Editing a nanobody against a Streptomyces YbjN domain-containing protein

The starting design is a nanobody (VHH) of 123 residues that rests all three of its binding loops, the CDRs, on a YbjN domain-containing protein from Streptomyces.

Target: MTTQVVSVEQQYRALLDGDGLTFSPTRPAPTGGFMVSLAGSERTFPVSRFTAEDLSGYIRDYAHRVTEESLFYGAWVDGGLVYLDLSVNVQDRAQAVAFGRLESQLAIFDVANCEVVSL

Starting design: EVQLVESGGGLVQPGGSLRLSCAASGFTFKYYVMYWVRQAPGKGLEWVSEIRARSGTTKYADSVEGRFTISRDNAKNTLYLQMNSLRPEDTAVYYCAKREPHPFFPNGIFDSRGQGTLVTVSS

Computed backbone of the complex, before any changes:
Amino acid sequence: MTTQVVSVEQQYRALLDGDGLTFSPTRPAPTGGFMVSLAGSERTFPVSRFTAEDLSGYIRDYAHRVTEESLFYGAWVDGGLVYLDLSVNVQDRAQAVAFGRLESQLAIFDVANCEVVSL
Amino acid sequence: EVQLVESGGGLVQPGGSLRLSCAASGFTFKYYVMYWVRQAPGKGLEWVSEIRARSGTTKYADSVEGRFTISRDNAKNTLYLQMNSLRPEDTAVYYCAKREPHPFFPNGIFDSRGQGTLVTVSS
Repeated sequence: MTTQVVSVEQQYRALLDGDGLTFSPTRPAPTGGFMVSLAGSERTFPVSRFTAEDLSGYIRDYAHRVTEESLFYGAWVDGGLVYLDLSVNVQDRAQAVAFGRLESQLAIFDVANCEVVSL
Repeated sequence: EVQLVESGGGLVQPGGSLRLSCAASGFTFKYYVMYWVRQAPGKGLEWVSEIRARSGTTKYADSVEGRFTISRDNAKNTLYLQMNSLRPEDTAVYYCAKREPHPFFPNGIFDSRGQGTLVTVSS
């Protein structure tokens, strides 16, 4: 194991320093394919009240599902809120579009091209 | 509406100094990583420097490290770039930019930038 393992505390600090995060217990963040967010997985917090324990709790609450469905945790700050959610990386564009529509998403995200794909 | 207004550019001799400012409005400035980017005549955009939202940790392009200092004043919603020991190759339009903290595009997306301020370094 390299020294690149990132603790929850390091993730928490990076998030509050303005980073968006995508991470998994077993896989590196995707560099290709399409990211599709899962309906019903979003949790929000006021930034002023968000703690490292809140992040740990979300990770713990979804750990079983993340492992079983090979998902990624997502985290970002916007408009004074912290957003946490789950997403899946789908390589095939047509399959990603279909899944995004099934999950009632307004968009999916082309990772390699850094583009938002509207549905 | 997000607005970023750069100022402080001008004509300066090699070895001189300038301080650029960027006034920000329309968003909660203190939550966002802010950048300076520049565009030399006939060239593409070049990332120059960034500063973290809360920690104030900074990074610089190799070409400017040791000469330029980025800073921010979150109470005044203002980003600064102190440029020392200027060289002719620093001639460019300098833009202040706000990074979108997107989980899937962490490093390469600017969602807003200003109109820029011209810096000309010439004898």

Residues are numbered sequentially along each chain, not by an antibody scheme. In CDR1, Y31 lies against target V47 and G80, Y32 hydrogen-bonds to target D78, and V33 covers target G18. CDR2 gathers around target D17, a helix residue, while its R52 forms a salt bridge with target D19. CDR3 spreads across the target's strands, with P103 on target W76 and with H102, F104 and F105 around target F109.

Structures and outcomes are computed, not measured: each change in binding reflects how a structure prediction model rates that variant's interface. At each step, edits are made to the template, meaning the best design so far.

Step 1. R99→K gives a better predicted binder and becomes the template. Arginine and lysine at this CDR3 position both only graze target D19, and the positive charge is preserved. Further along the loop, H102 gains contact with target W76, and P103 meets target L21 while losing a backbone hydrogen bond to target T22. The shorter side chain may let the loop settle differently, but its own contacts do not explain the gain.

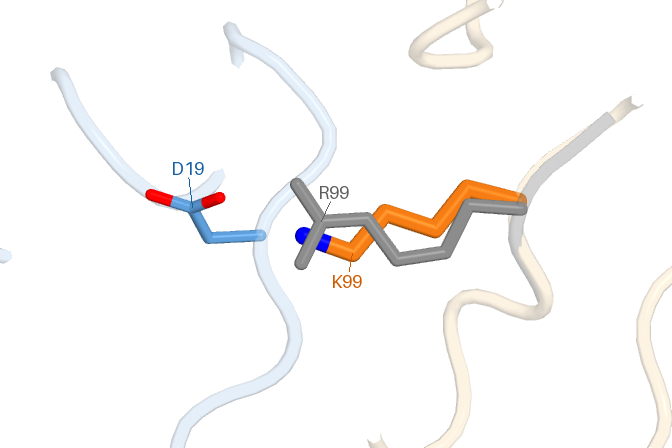
R99→K beside target D19, with the old side chain gray, the new one orange and target residues blue, as in all the close-ups. Only one of the repeated predictions is pictured each time, with dashes for its possible hydrogen bonds; the text goes by what most predictions agree on, which may be fewer bonds.

Step 2. P101→W comes out far behind in the prediction. In the template this CDR3 proline rests against target D78, whereas the tryptophan variant cannot be placed reliably on the target. Proline restricts the backbone and takes up little room, so a large indole may both loosen the loop and crowd the target's strand. The proline stays.

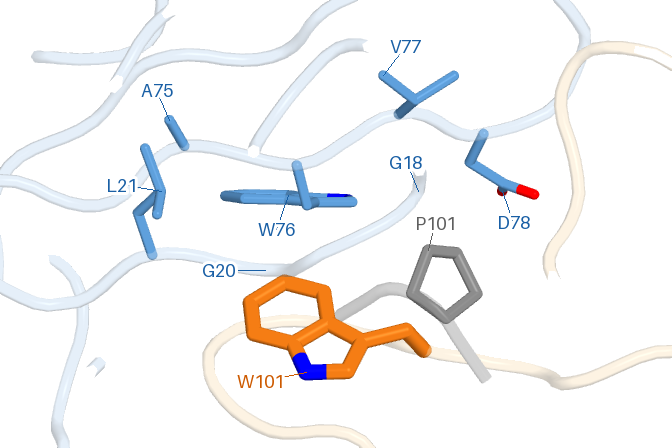
P101→W among target G18, G20, L21 and A75 through D78.

Step 3. Together, V33→P and I109→V are predicted to destabilize the complex greatly, and neither is kept. In the template, V33 of CDR1 covers target G18 and I109 of CDR3 touches target C114; the variant has no dependable binding geometry. Proline could distort the end of CDR1, and valine could fall short of the cysteine, but the pair does not separate these possibilities.

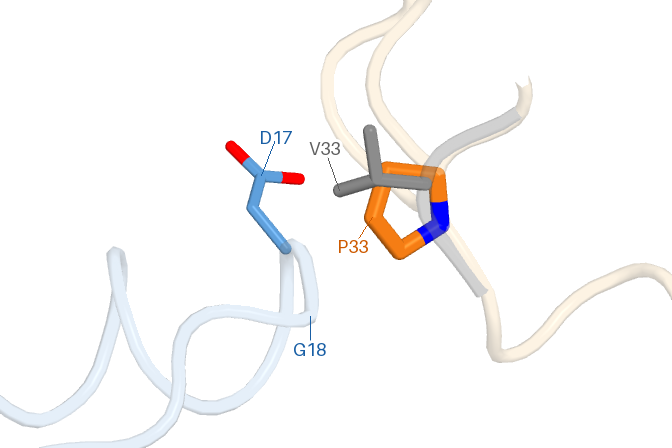
V33→P next to target D17 and G18.

Step 4. The pair Y32→N and R54→N makes a much poorer predicted binder and is set aside. Before the edits, Y32 hydrogen-bonds to target D78 and the backbone of target G79, while R54 lies against target L16 and D17 and makes a backbone hydrogen bond to the latter. Afterward the nanobody's placement is uncertain. Asparagine may be too short to replace the tyrosine, although either edit could be responsible.

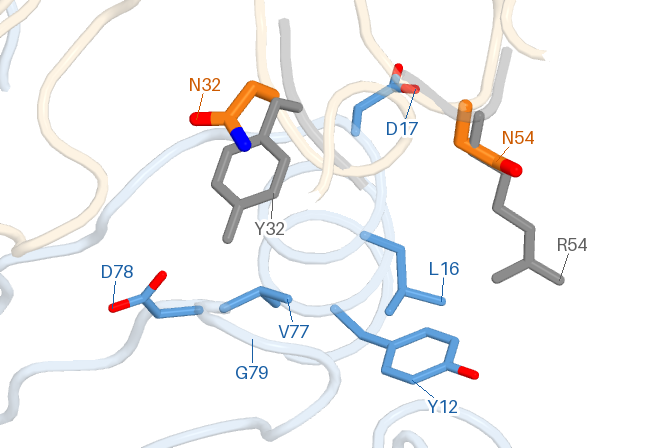
R54→N and Y32→N with target Y12, L16, D17 and V77 through G79.

Step 5. With F105→E, the design comes out behind in the prediction. The template's CDR3 phenylalanine sits against target F109 and V116, and the variant yields no trustworthy arrangement to compare. A likely cost is that glutamate must shed water to lie on this nonpolar patch, with neither residue able to offset its charge. The template is unchanged.

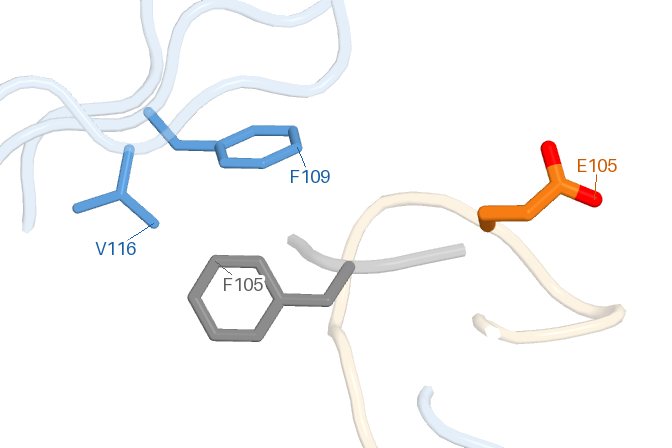
F105→E, laid onto the earlier design's pose, near target F109 and V116.

Step 6. P103→R is predicted to stabilize the complex greatly. The CDR3 proline contacts target G20, L21 and W76. Arginine keeps the contact with target W76, extends to target G74, hydrogen-bonds to target S37 and forms a salt bridge with target D85; the backbone hydrogen bond to target T22 also returns. A long side chain with a positive tip seems well matched to a site that offers an aromatic surface, a hydroxyl and a carboxylate. Elsewhere, H102 moves from target W76 to target F109, F105 gains target C114, and Y32 and P101 give up their respective bond and packing with target D78. This variant is the new template.

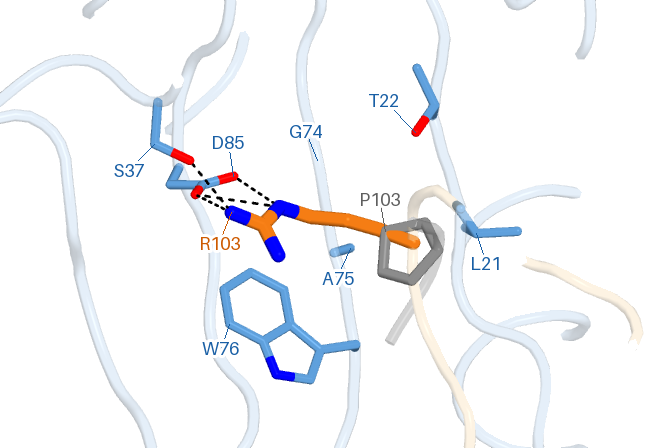
P103→R among target L21, T22, S37, G74, W76 and D85.

Step 7. F104→T produces a much poorer predicted binder, so phenylalanine remains. Its ring spans target M35, S87 and F109, while threonine reaches only the methionine and the phenylalanine. Binder F110 also loses contact with target V116. In CDR1, Y31 picks up target V77 and Y32 bonds to target D78 again, but these gains apparently cannot replace a broad nonpolar face laid across the strands.

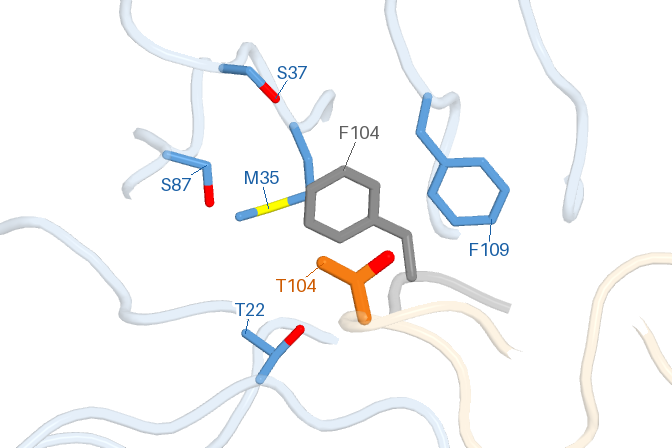
F104→T with target T22, M35, S37, S87 and F109.

Step 8. Y32→S is predicted to destabilize the complex and is dropped. In this template the tyrosine only brushes target V77, D78 and G79, and serine makes no lasting contact. R52 gains a hydrogen bond to the backbone of target D17, but I109 and F110 lose their hold on target C114 and V116, respectively. Even a lightly touching side chain may therefore help set the angle at which the nanobody sits.

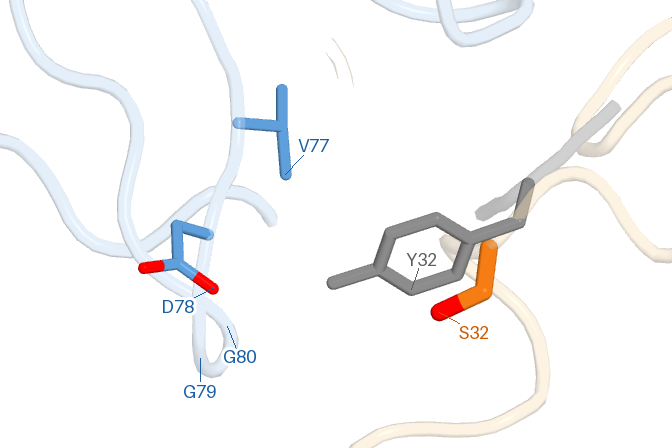
Y32→S beside target V77, D78, G79 and G80.

Step 9. E100→G falls far behind in the prediction. This CDR3 glutamate lies near target D78, where the two negative charges should repel, yet with glycine no reliable complex emerges. The target contacts do not account for the loss. Glycine may make the loop too flexible, or glutamate may support its shape from within the nanobody. E100 is retained.

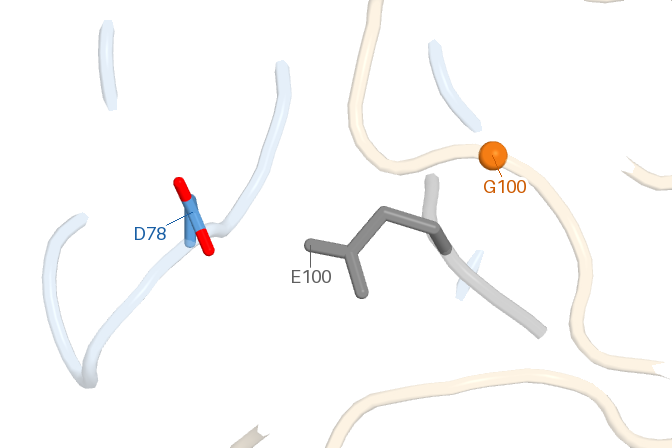
E100→G near target D78.

Step 10. Y32→H yields a poorer predicted binder and is not adopted. Histidine fails to maintain even the tyrosine's light touch on target V77 through G79. As with serine, R52 gains a bond to the backbone of target D17, while I109 and F110 part from target C114 and V116. The shared pattern suggests that tyrosine's reach matters and that a smaller aromatic ring is not enough.

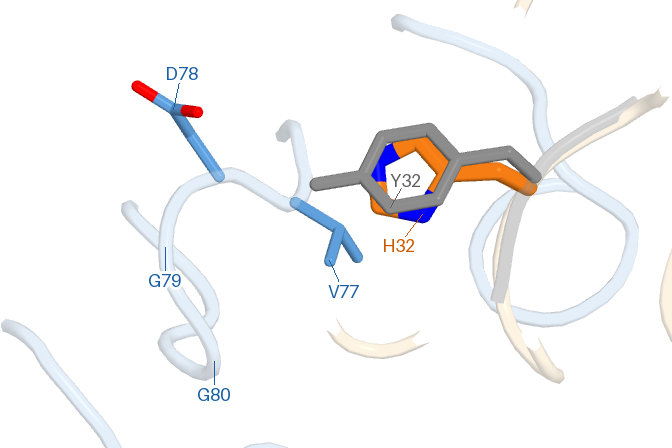
Y32→H alongside target V77 through G80.

Step 11. Combining V33→T with A53→R leaves the design far behind in the prediction, and the template stands. There, V33 covers target G18 and A53 fits against target D17, joined to it backbone to backbone by a hydrogen bond. The variant's position on the target is unresolved. Threonine adds polarity to a close contact and arginine adds considerable bulk, so either might disturb the fit.

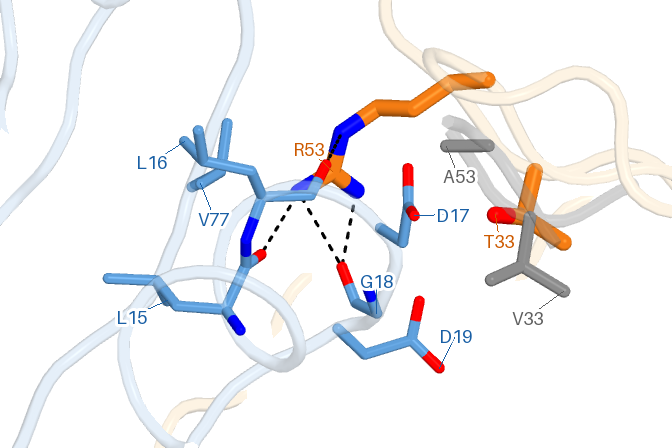
A53→R and V33→T with target L15 through D19 and V77.

Step 12. F105→N is predicted to destabilize the complex severely. Phenylalanine covers target F109, C114 and E115, and asparagine retains only the first two. A hydrogen bond from Y32 to target D78 and a salt bridge from K99 to target D19 appear without making up the difference. Taken with the glutamate of step 5, this suggests that the patch prefers a large nonpolar partner to a polar one, charged or not. F105 stays.

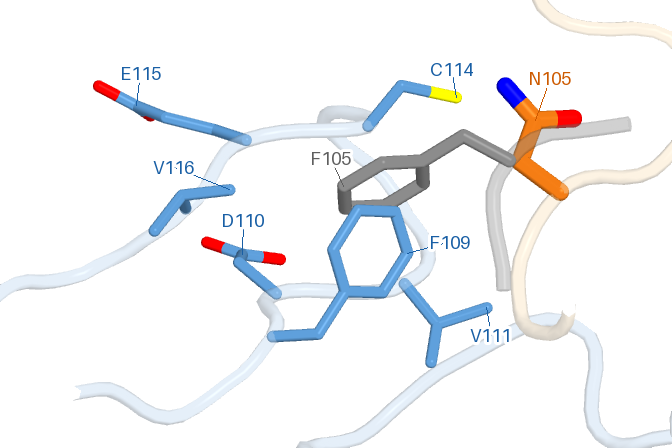
F105→N among target F109 through V111 and C114 through V116.

Step 13. A53→Y makes a far poorer predicted binder and is discarded. Tyrosine touches more of the target than alanine does, lying on target L16, D17 and G18 and bonding to the leucine's backbone. However, the backbone-to-backbone bond with target D17 disappears, as do the contacts of I109 and F110 with target C114 and V116. New hydrogen bonds from Y32 to target D78 and from R52 to the backbone of target D17 do not compensate. A small side chain probably allows the two backbones to pair closely.

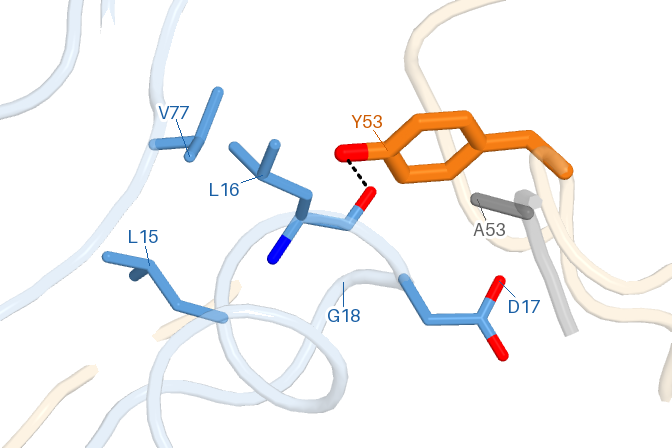
A53→Y with target L15 through G18 and V77.

Step 14. Y31→I comes out behind in the prediction, so the tyrosine is kept. Both side chains contact V47 in a target loop, and isoleucine adds target V77, but over in CDR3, I109 loses target C114. The local contacts offer no clear explanation; the branched side chain may shift how the nanobody is seated.

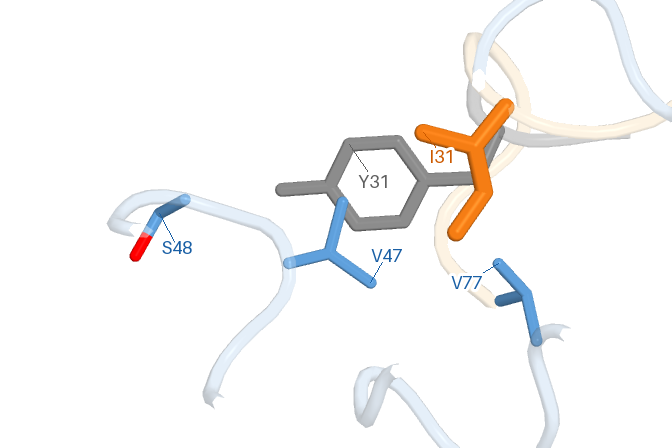
Y31→I near target V47, S48 and V77.

Step 15. K30→E and R54→S together come out ahead in the prediction, and both enter the template. Position 30 in CDR1 has no persistent target contact with either side chain. In CDR2, serine preserves arginine's contacts with target L16 and D17, including the backbone hydrogen bond, so these do not require a long, basic side chain. The unchanged contacts leave the gain unexplained, and it cannot be assigned to either edit alone.

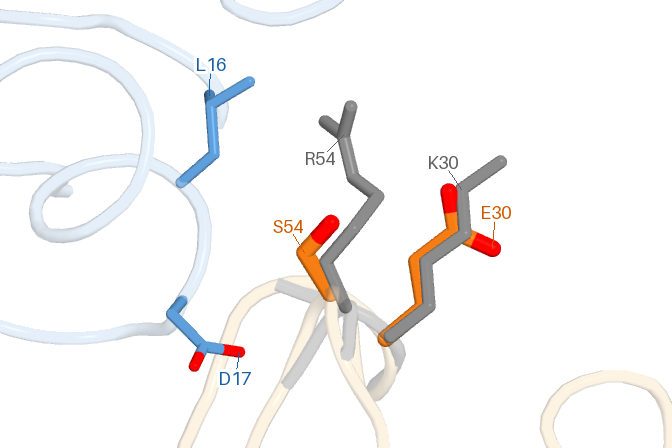
R54→S and K30→E, with target L16 and D17.

Step 16. H102→L gives a much poorer predicted binder and is not carried forward. Histidine rests against target F109, whereas leucine leaves that ring and merely skims target G20. In CDR2, A53 loses a backbone hydrogen bond to target D17, although Y32 gains a bond to target D78. Hydrophobicity alone seems insufficient here, and the flat imidazole may suit the target's aromatic ring better than a branched chain does.

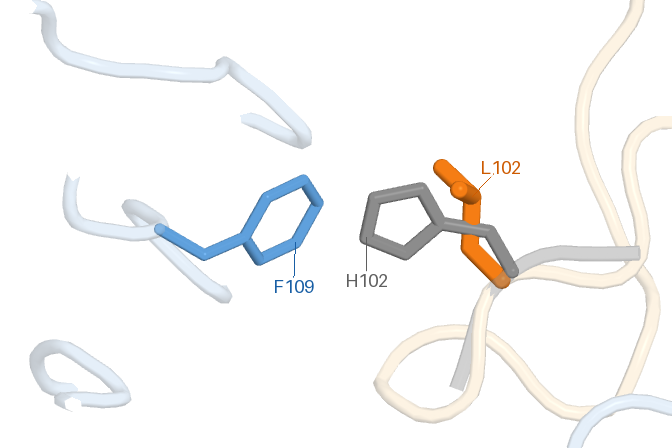
H102→L beside target F109.

Step 17. Y32→F paired with H102→E is predicted to destabilize the complex strongly, and both edits are dropped. In the template, Y32 hydrogen-bonds to the backbone of target G79 and H102 meets target F109. The variant, which cannot be positioned with confidence, lacks the tyrosine's hydroxyl and has a carboxylate in place of the imidazole. Step 16 makes the histidine's loss a plausible cause, but the share of each edit is unknown.

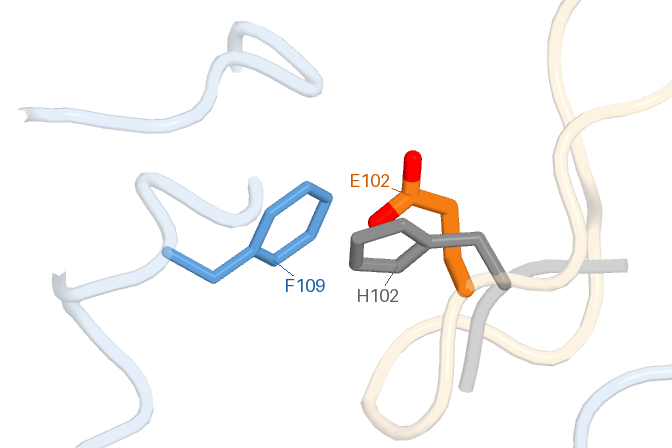
H102→E next to target F109.

Step 18. With P101→R and F105→H, the design lands far behind in the prediction, and the template is retained. P101 lightly borders target G18 through G20, W76 and V77, while F105 covers target F109, C114 and E115. No credible binding arrangement is found for the variant. Lost rigidity or added bulk at 101 and greater polarity at 105 would each agree with the earlier single edits.

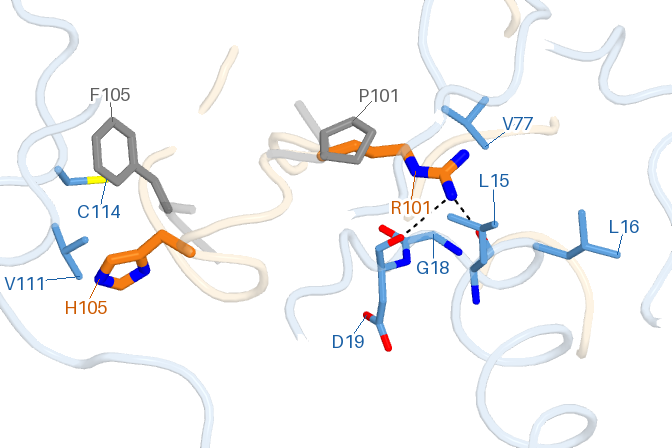
P101→R and F105→H with target L15, L16, G18, D19, V77, V111 and C114.

The best design overall is the template from step 15. It carries K30→E, R54→S, R99→K and P103→R, is a far better predicted binder than the start, and has a confidently modelled interface.

Final design: EVQLVESGGGLVQPGGSLRLSCAASGFTFEYYVMYWVRQAPGKGLEWVSEIRASSGTTKYADSVEGRFTISRDNAKNTLYLQMNSLRPEDTAVYYCAKKEPHRFFPNGIFDSRGQGTLVTVSS

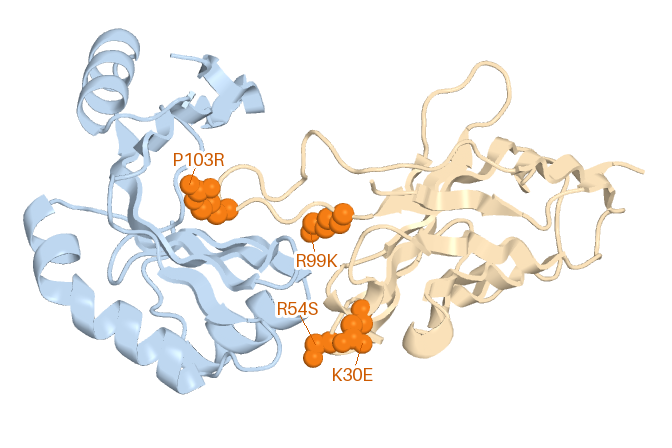
The whole final complex, with the target pale blue, the binder pale orange and the side chains that differ from the start as orange spheres.

Against this target, the predictions favor a CDR3 that combines a charged anchor with an aromatic cluster. Arginine at binder position 103 supplies the anchor, lying along target W76 and bonding to target S37 and D85. H102, F104 and F105 surround target F109, and the predictions disfavor leucine at 102 and polar replacements for either phenylalanine. E100 and P101 are worth retaining despite their sparse contacts, possibly because they shape the loop.

Around acidic target D17 and D19, the favored design has R52 and K99 for salt bridges, a small alanine at 53 for backbone pairing, and serines at 54 and 55 for further hydrogen bonds. In CDR1 it keeps tyrosines at 31 and 32 against the target's loops, and valine at 33 over target G18. The predictions argue against bulk at binder positions 53 and 101, glycine at 100 and shorter side chains at 32. They also give little reason to pursue a hydrogen bond to target D78 at the expense of the CDR2 backbone pairing or the rings around target F109.